Shaping a minibinder against Cas2

A histidine near the start of a helix marks this site on the CRISPR-associated endoribonuclease Cas2 from the TACK group. Nobody has measured binding here: every structure and outcome is a computed prediction.

Target: MFSVFYLRTLVFYDLSDDKRRSRLRDHLRSYGLRRIQYSGFIGDINPHDRHLLAIEVRKFIREERESVYIVPLCNRCVRLCKIISAKPVSIVEESEVEVV

Starting minibinder: GKELSLKEKVEILMMPIGPSNKENRKKVEEAVEKGDYEKALKLLFEFAKEMGPSYLEVYKNPKLQEEVIQDAPEEQRPILRIGFKIFREYLASQ

Co-folded model of the target and the binder:
């Protein structure tokens, strides 16, 4: 329902602190993102939430090597994505499939 | 006629601004399915409050709304403007 404004979005991060990683994961879950890798999340988010998420994640970055990536995918790009793993994961289907 | 019905206002808000969180969105959708558009609007506002002060502040601050709009793809900007206008009018009517 509103798929035009909601983009399948990957969020992955590289943070060195266990507590900050845990807090970031909870923050991402509050936006409806779900975990697909140890440091990777996926979900469909609208432009309002994507903008705010980008602003809010700044507080989790404390060191020069640390980062958070927010990567929205258009529907065509989602269809072309491939996941190669020992356990089935899909970013092409509805976001009902959980990996971890 | 340029006055939008309550139903139309809720439907527009849910396109670009409603909660991305599926559990919260489902609750709004359930109210819409029952025709209770006043409840749907109230839920949209309450979920914004639950997300935190930064989230809620966008609905009160036209400068932040413009930042969201300018960060969005050009084709989405007109509906975002309409959605923010609807929310501002709702808040003014409280």
């Amino acid at each position: 329902m509103f798929s035009v404004f909601y983009l399948r979005t990957l969020v992955f991060y590289d943070l060195s602190d266990d507590k900050r990683r845990s807090r970031l994961r909870d923050h991402l879950r509050s936006y409806g993102l779900r975990r697909i890798q140890y440091s990777g999340f996926i979900g469909d988010i609208n432009p309002h939430d994507r903008h705010l998420l980008a602003i809010e994640v700044r507080k989790f970055i404390r060191e020069e090597r640390e980062s958070v990536y927010i990567v929205p995918l258009c529907n065509r790009c989602v269809r072309l994505c491939k996941i190669i793993s020992a356990k089935p994961v899909s970013i092409v289907e509805e976001s009902e499939v959980e990996v971890v | 006629g340029k006055e939008l019905s309550l139903k139309e206002k809720v439907e527009i808000l849910m396109m670009p601004i409603g909660p991305s969180n599926k559990e919260n969105r489902k609750k709004v959708e359930e109210a819409v399915e029952k025709g209770d558009y006043e409840k749907a609007l109230k839920l949209l506002f309450e979920f914004a409050k639950e997300m935190g002060p930064s989230y809620l502040e966008v609905y009160k601050n036209p400068k932040l709304q413009e930042e969201v709009i300018q960060d969005a793809p050009e084709e989405q900007r007109p509906i975002l403007r309409i959605g923010f206008k609807i929310f501002r009018e709702y808040l003014a009517s409280q």

That histidine is target H48. Around it, binder helices meet target D49, H51 and L52, while a binder loop reaches target Y6 and N46. Each step alters the baseline, the best binder so far.

After S to L at position 54 and Y to F at position 59, does the binder hold the target more or less avidly? Far less, the prediction says. Binder S54 only grazes the target, while Y59 rests on target H48. Both substitutions remove a hydroxyl, but the variant has no reliable pose to show which matters.

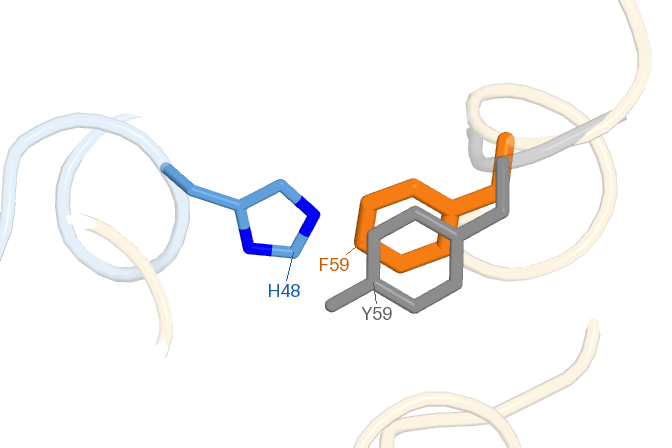
Y to F at position 59, overlaid on the earlier pose by target H48, with the old side chain gray, the new orange and the target blue. These views use one predicted model apiece and draw its polar contacts as dashes; the description keeps to bonds found in a majority of the models.

Does S to P at position 20, with E to L at 29 and F to G at 84, leave less affinity than the baseline? Yes, far less is predicted, with no dependable pose. Binder S20 hydrogen-bonds to target N46 and D49, and F84 lies against target H48. Proline cannot donate hydrogen bonds and glycine has no ring, so either could be responsible.

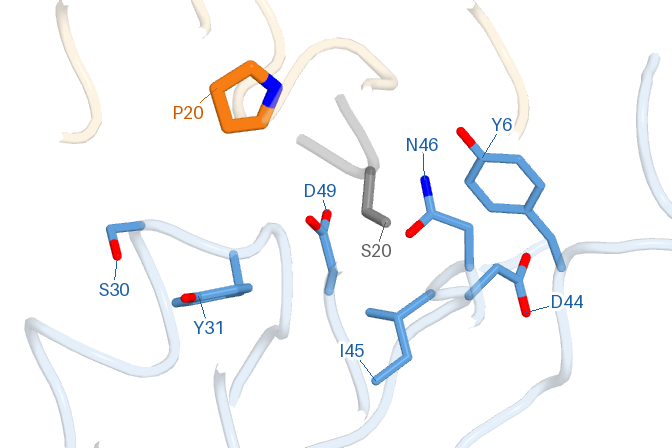
S to P at position 20, overlaid on the earlier pose near target I45, N46 and D49.

Can you tell whether E to R at position 29 damages the interface? No damage is expected; binding likely holds. The glutamate only brushes target M1 and the arginine finds no lasting partner, so charge here seems unimportant. The baseline stays.

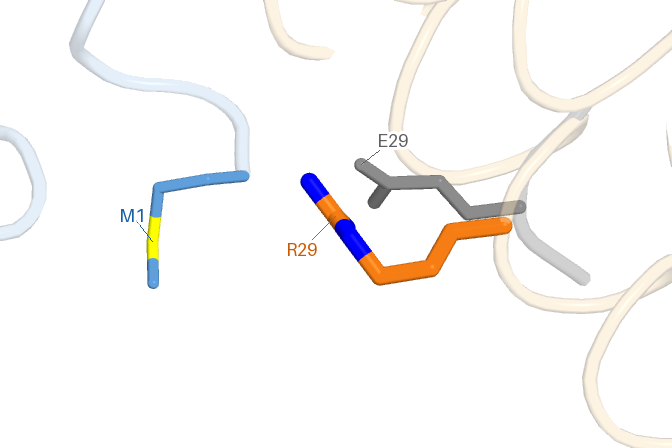
E to R at position 29, with target M1.

How does S to N at position 20, with E to Y at 29 and Q to F at 76, compare with the baseline? It falls far short in predicted affinity, and its placement is uncertain. Asparagine is polar but may be too large for the serine's niche. Binder Q76, lying against target F5, changes too, so blame is unclear.

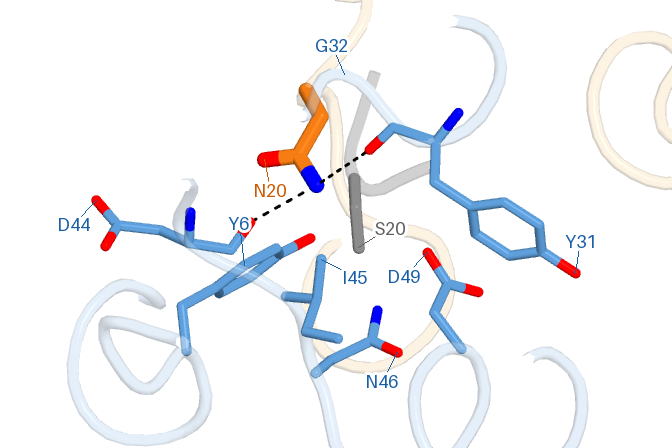
S to N at position 20, near target I45, N46 and D49.

Does S to V at position 20, with L to R at 80, retain, exceed or fall short of the baseline's binding? It falls far short in the model, which finds no convincing pose. Valine has no hydroxyl to offer target D49. Binder L80 has no steady target contact, though a charge there might disturb the fold.

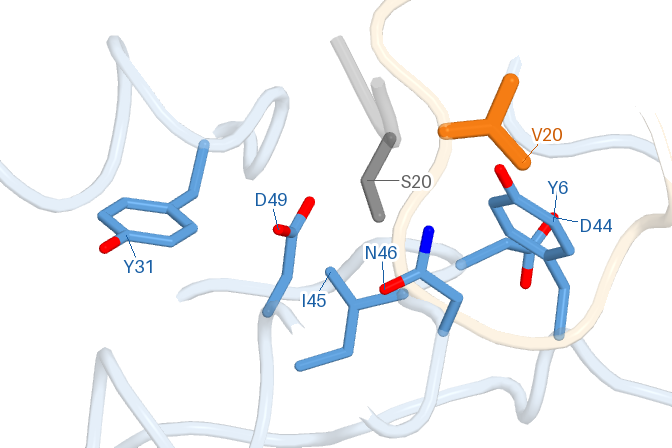
S to V at position 20, overlaid on the earlier pose near target I45, N46 and D49.

Do S to A at position 20 and V to Y at 58 compromise recognition? Yes, severely, by prediction, leaving the pose unresolved. Alanine is small but lacks the hydroxyl, and tyrosine may crowd target L52, where binder V58 sits. Losing S20 is the common thread, though it never changes alone.

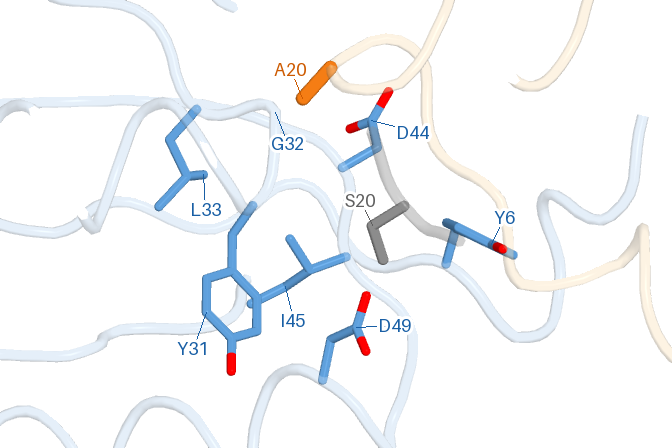
S to A at position 20, overlaid on the earlier pose near target D44, I45 and D49.

After I to T at position 17, is binding more or less avid? Apparently neither; predicted binding looks unchanged. Both side chains merely skim target N46 and H48. A new backbone hydrogen bond from binder P16 to target N46 brings no evident benefit, and the substitution is dropped.

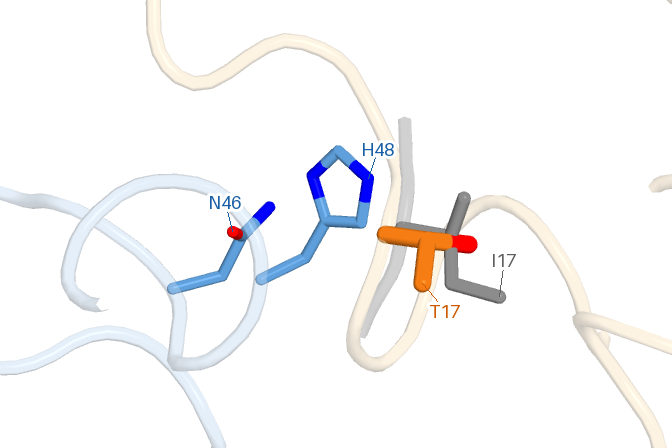
I to T at position 17, with target N46 and H48.

Does M to H at position 15, with E to K at 29 and L to F at 80, retain less affinity? No, about the same is predicted. Binder H15 keeps methionine's contact with target F5 and adds F2, while binder F80 reaches target P47 and H48. Binder G18 and R25 lose hydrogen bonds to target Y6, perhaps offsetting those gains. The baseline stands.

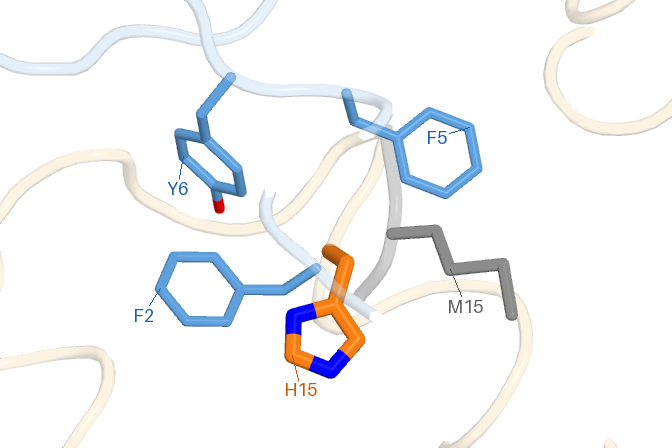
M to H at position 15, with target F2, F5 and Y6.

Would V to I at position 68 damage the interface? No, it is predicted to benefit binding, and becomes the baseline. Like valine, isoleucine sits against target H48 and H51, and its extra carbon may fit more snugly. Binder Y59 also gains a hydrogen bond to target H48, although that appears in the previous step without any net gain.

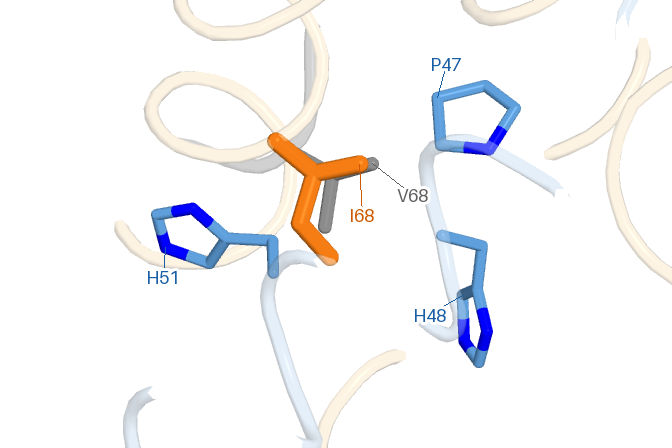
V to I at position 68, with target P47, H48 and H51.

How does P to K at position 19 compare with the baseline? Its predicted affinity falls far short, and no trustworthy pose emerges. Binder P19 hydrogen-bonds through its backbone to target Y6. Lysine has the same carbonyl, so the loss is plausibly proline's rigidity, which may shape the loop carrying binder G18 and S20.

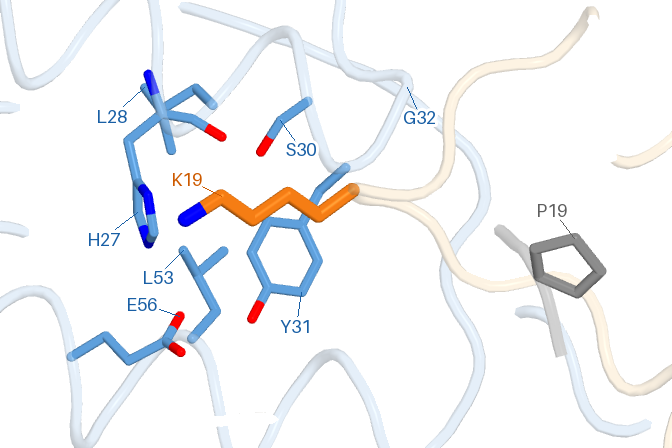
P to K at position 19, overlaid on the earlier pose near target S30, Y31 and G32.

Does R to W at position 25, with Q to I at 76, retain, exceed or fall short of the baseline's binding? It falls short in the model. Binder W25 spreads over target M1, F2 and Y6 but lacks arginine's hydrogen bond to Y6. Binder I76 touches target F5 and P47 but forfeits glutamine's bond to the target V4 backbone. Binder S20 also loses hydrogen bonds, so the added greasy contact seems a poor trade.

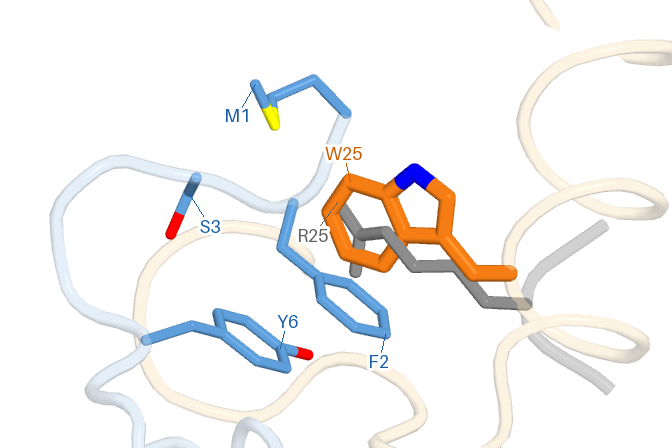
R to W at position 25, with target M1, F2, S3 and Y6.

Does I to P at position 68 compromise recognition? Yes, recognition is predicted to suffer. Proline keeps contact with target H51 but loses H48, and binder Y55 lets go of target Y31 and D49. Proline probably distorts its helix and shifts the neighbouring interface.

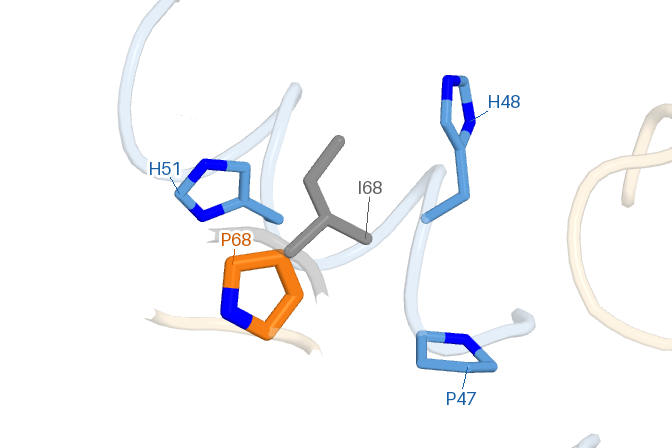
I to P at position 68, with target P47, H48 and H51.

After I to L at position 17, I to V at 68 and E to S at 75, is binding more or less avid? More avid, the model suggests, and all three carry forward. Binder L17 only skirts the target, S75 has no steady contact, and the restored V68 still meets target H48 and H51. Binder V58 gains target H48 while some hydrogen bonds vanish elsewhere; the contacts do not explain the improvement.

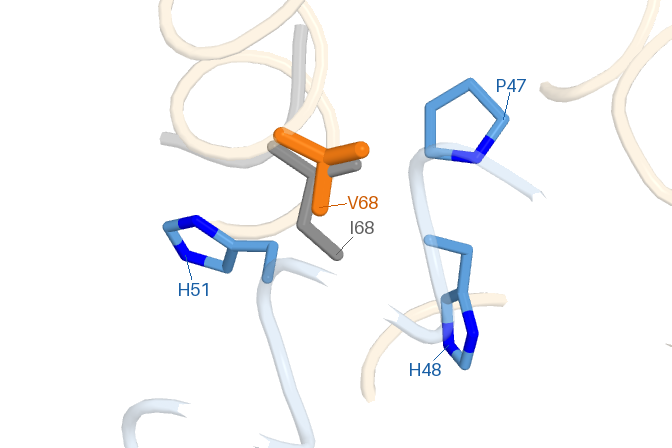
I to V at position 68, with target P47, H48 and H51.

Does Y to I at position 55 retain less affinity than the baseline? Yes, far less is predicted, with no credible pose. Binder Y55 nestles among target Y31, H48, D49 and L52 and hydrogen-bonds to D49. Isoleucine offers neither the broad ring nor the hydroxyl, so it probably cannot anchor this patch.

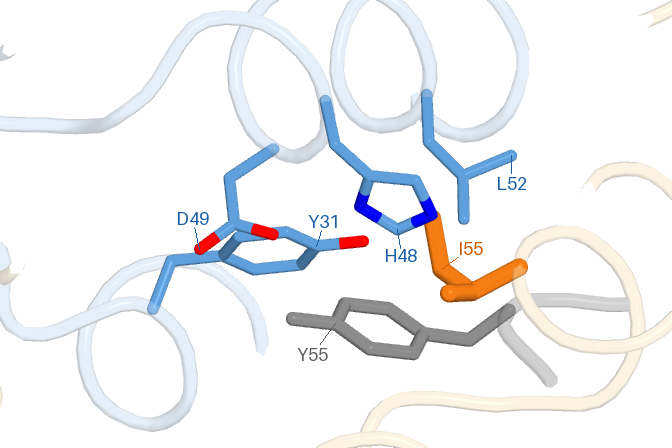
Y to I at position 55, overlaid on the earlier pose among target Y31, H48, D49 and L52.

Can you tell whether P to I at position 16 and V to S at 68 damage the interface? They are instead expected to benefit binding, and both join the baseline. Binder I16 keeps proline's contact with target F5, adds P47 and bonds through its backbone to N46. Binder S68 trades packing against target H48 for a hydrogen bond, which suits histidine's polar ring, and still touches target H51. Either substitution could supply the gain.

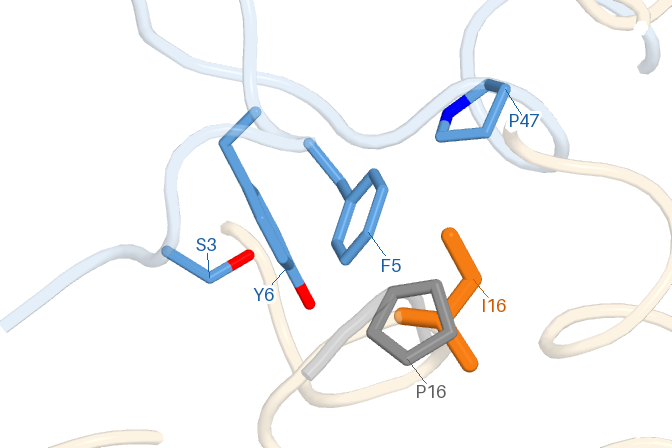
P to I at position 16, with target S3, F5, Y6 and P47.

How does K to P at position 22, with E to R at 67 and L to I at 80, compare with the baseline? It falls far short in predicted affinity. Binder position 22 leaves target F2 for G32, and binder I16 loses target P47, while positions 67 and 80 remain marginal. Proline may redirect the adjoining loop, but no substitution is isolated.

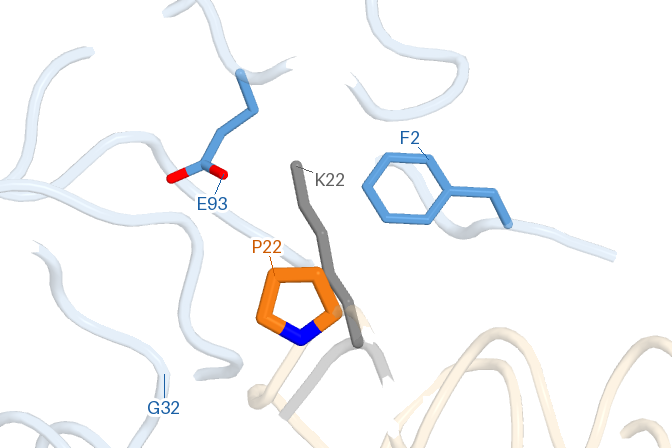
K to P at position 22, with target F2, G32 and E93.

The best design carries I16, L17, S68 and S75, and its predicted binding is far better than the starting binder's.

Final minibinder: GKELSLKEKVEILMMILGPSNKENRKKVEEAVEKGDYEKALKLLFEFAKEMGPSYLEVYKNPKLQEESIQDAPESQRPILRIGFKIFREYLASQ

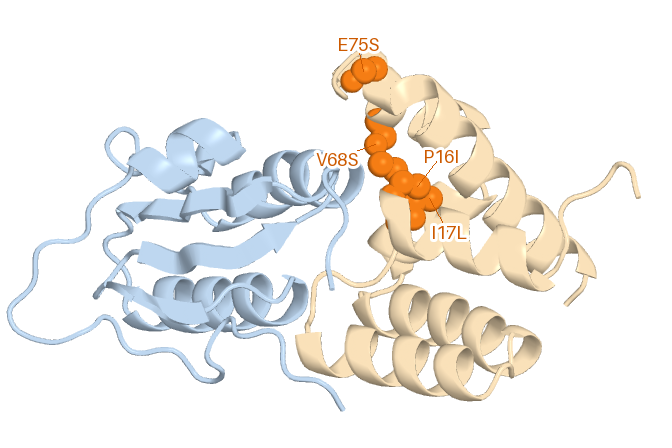
The final complex, with the target pale blue, the binder pale orange and side chains that differ from the start as orange spheres.

The predictions favor a binder that keeps tyrosine at 55 against target Y31, D49 and L52, and proline at 19 in the loop that meets target Y6 and N46. With less certainty, they favor serine at 20 to hydrogen-bond with target D49, and arginine at 25 for target Y6. Target F5 and P47 suit nonpolar side chains such as binder M15 and I16. Target H48 and H51 accept valine or isoleucine at 68, or serine when paired with I16, with binder V58, D71 and F84 alongside. Position 29 tolerates charge reversal. The predictions discourage proline at 68, a floppier loop, and trading polar anchors for greasy bulk.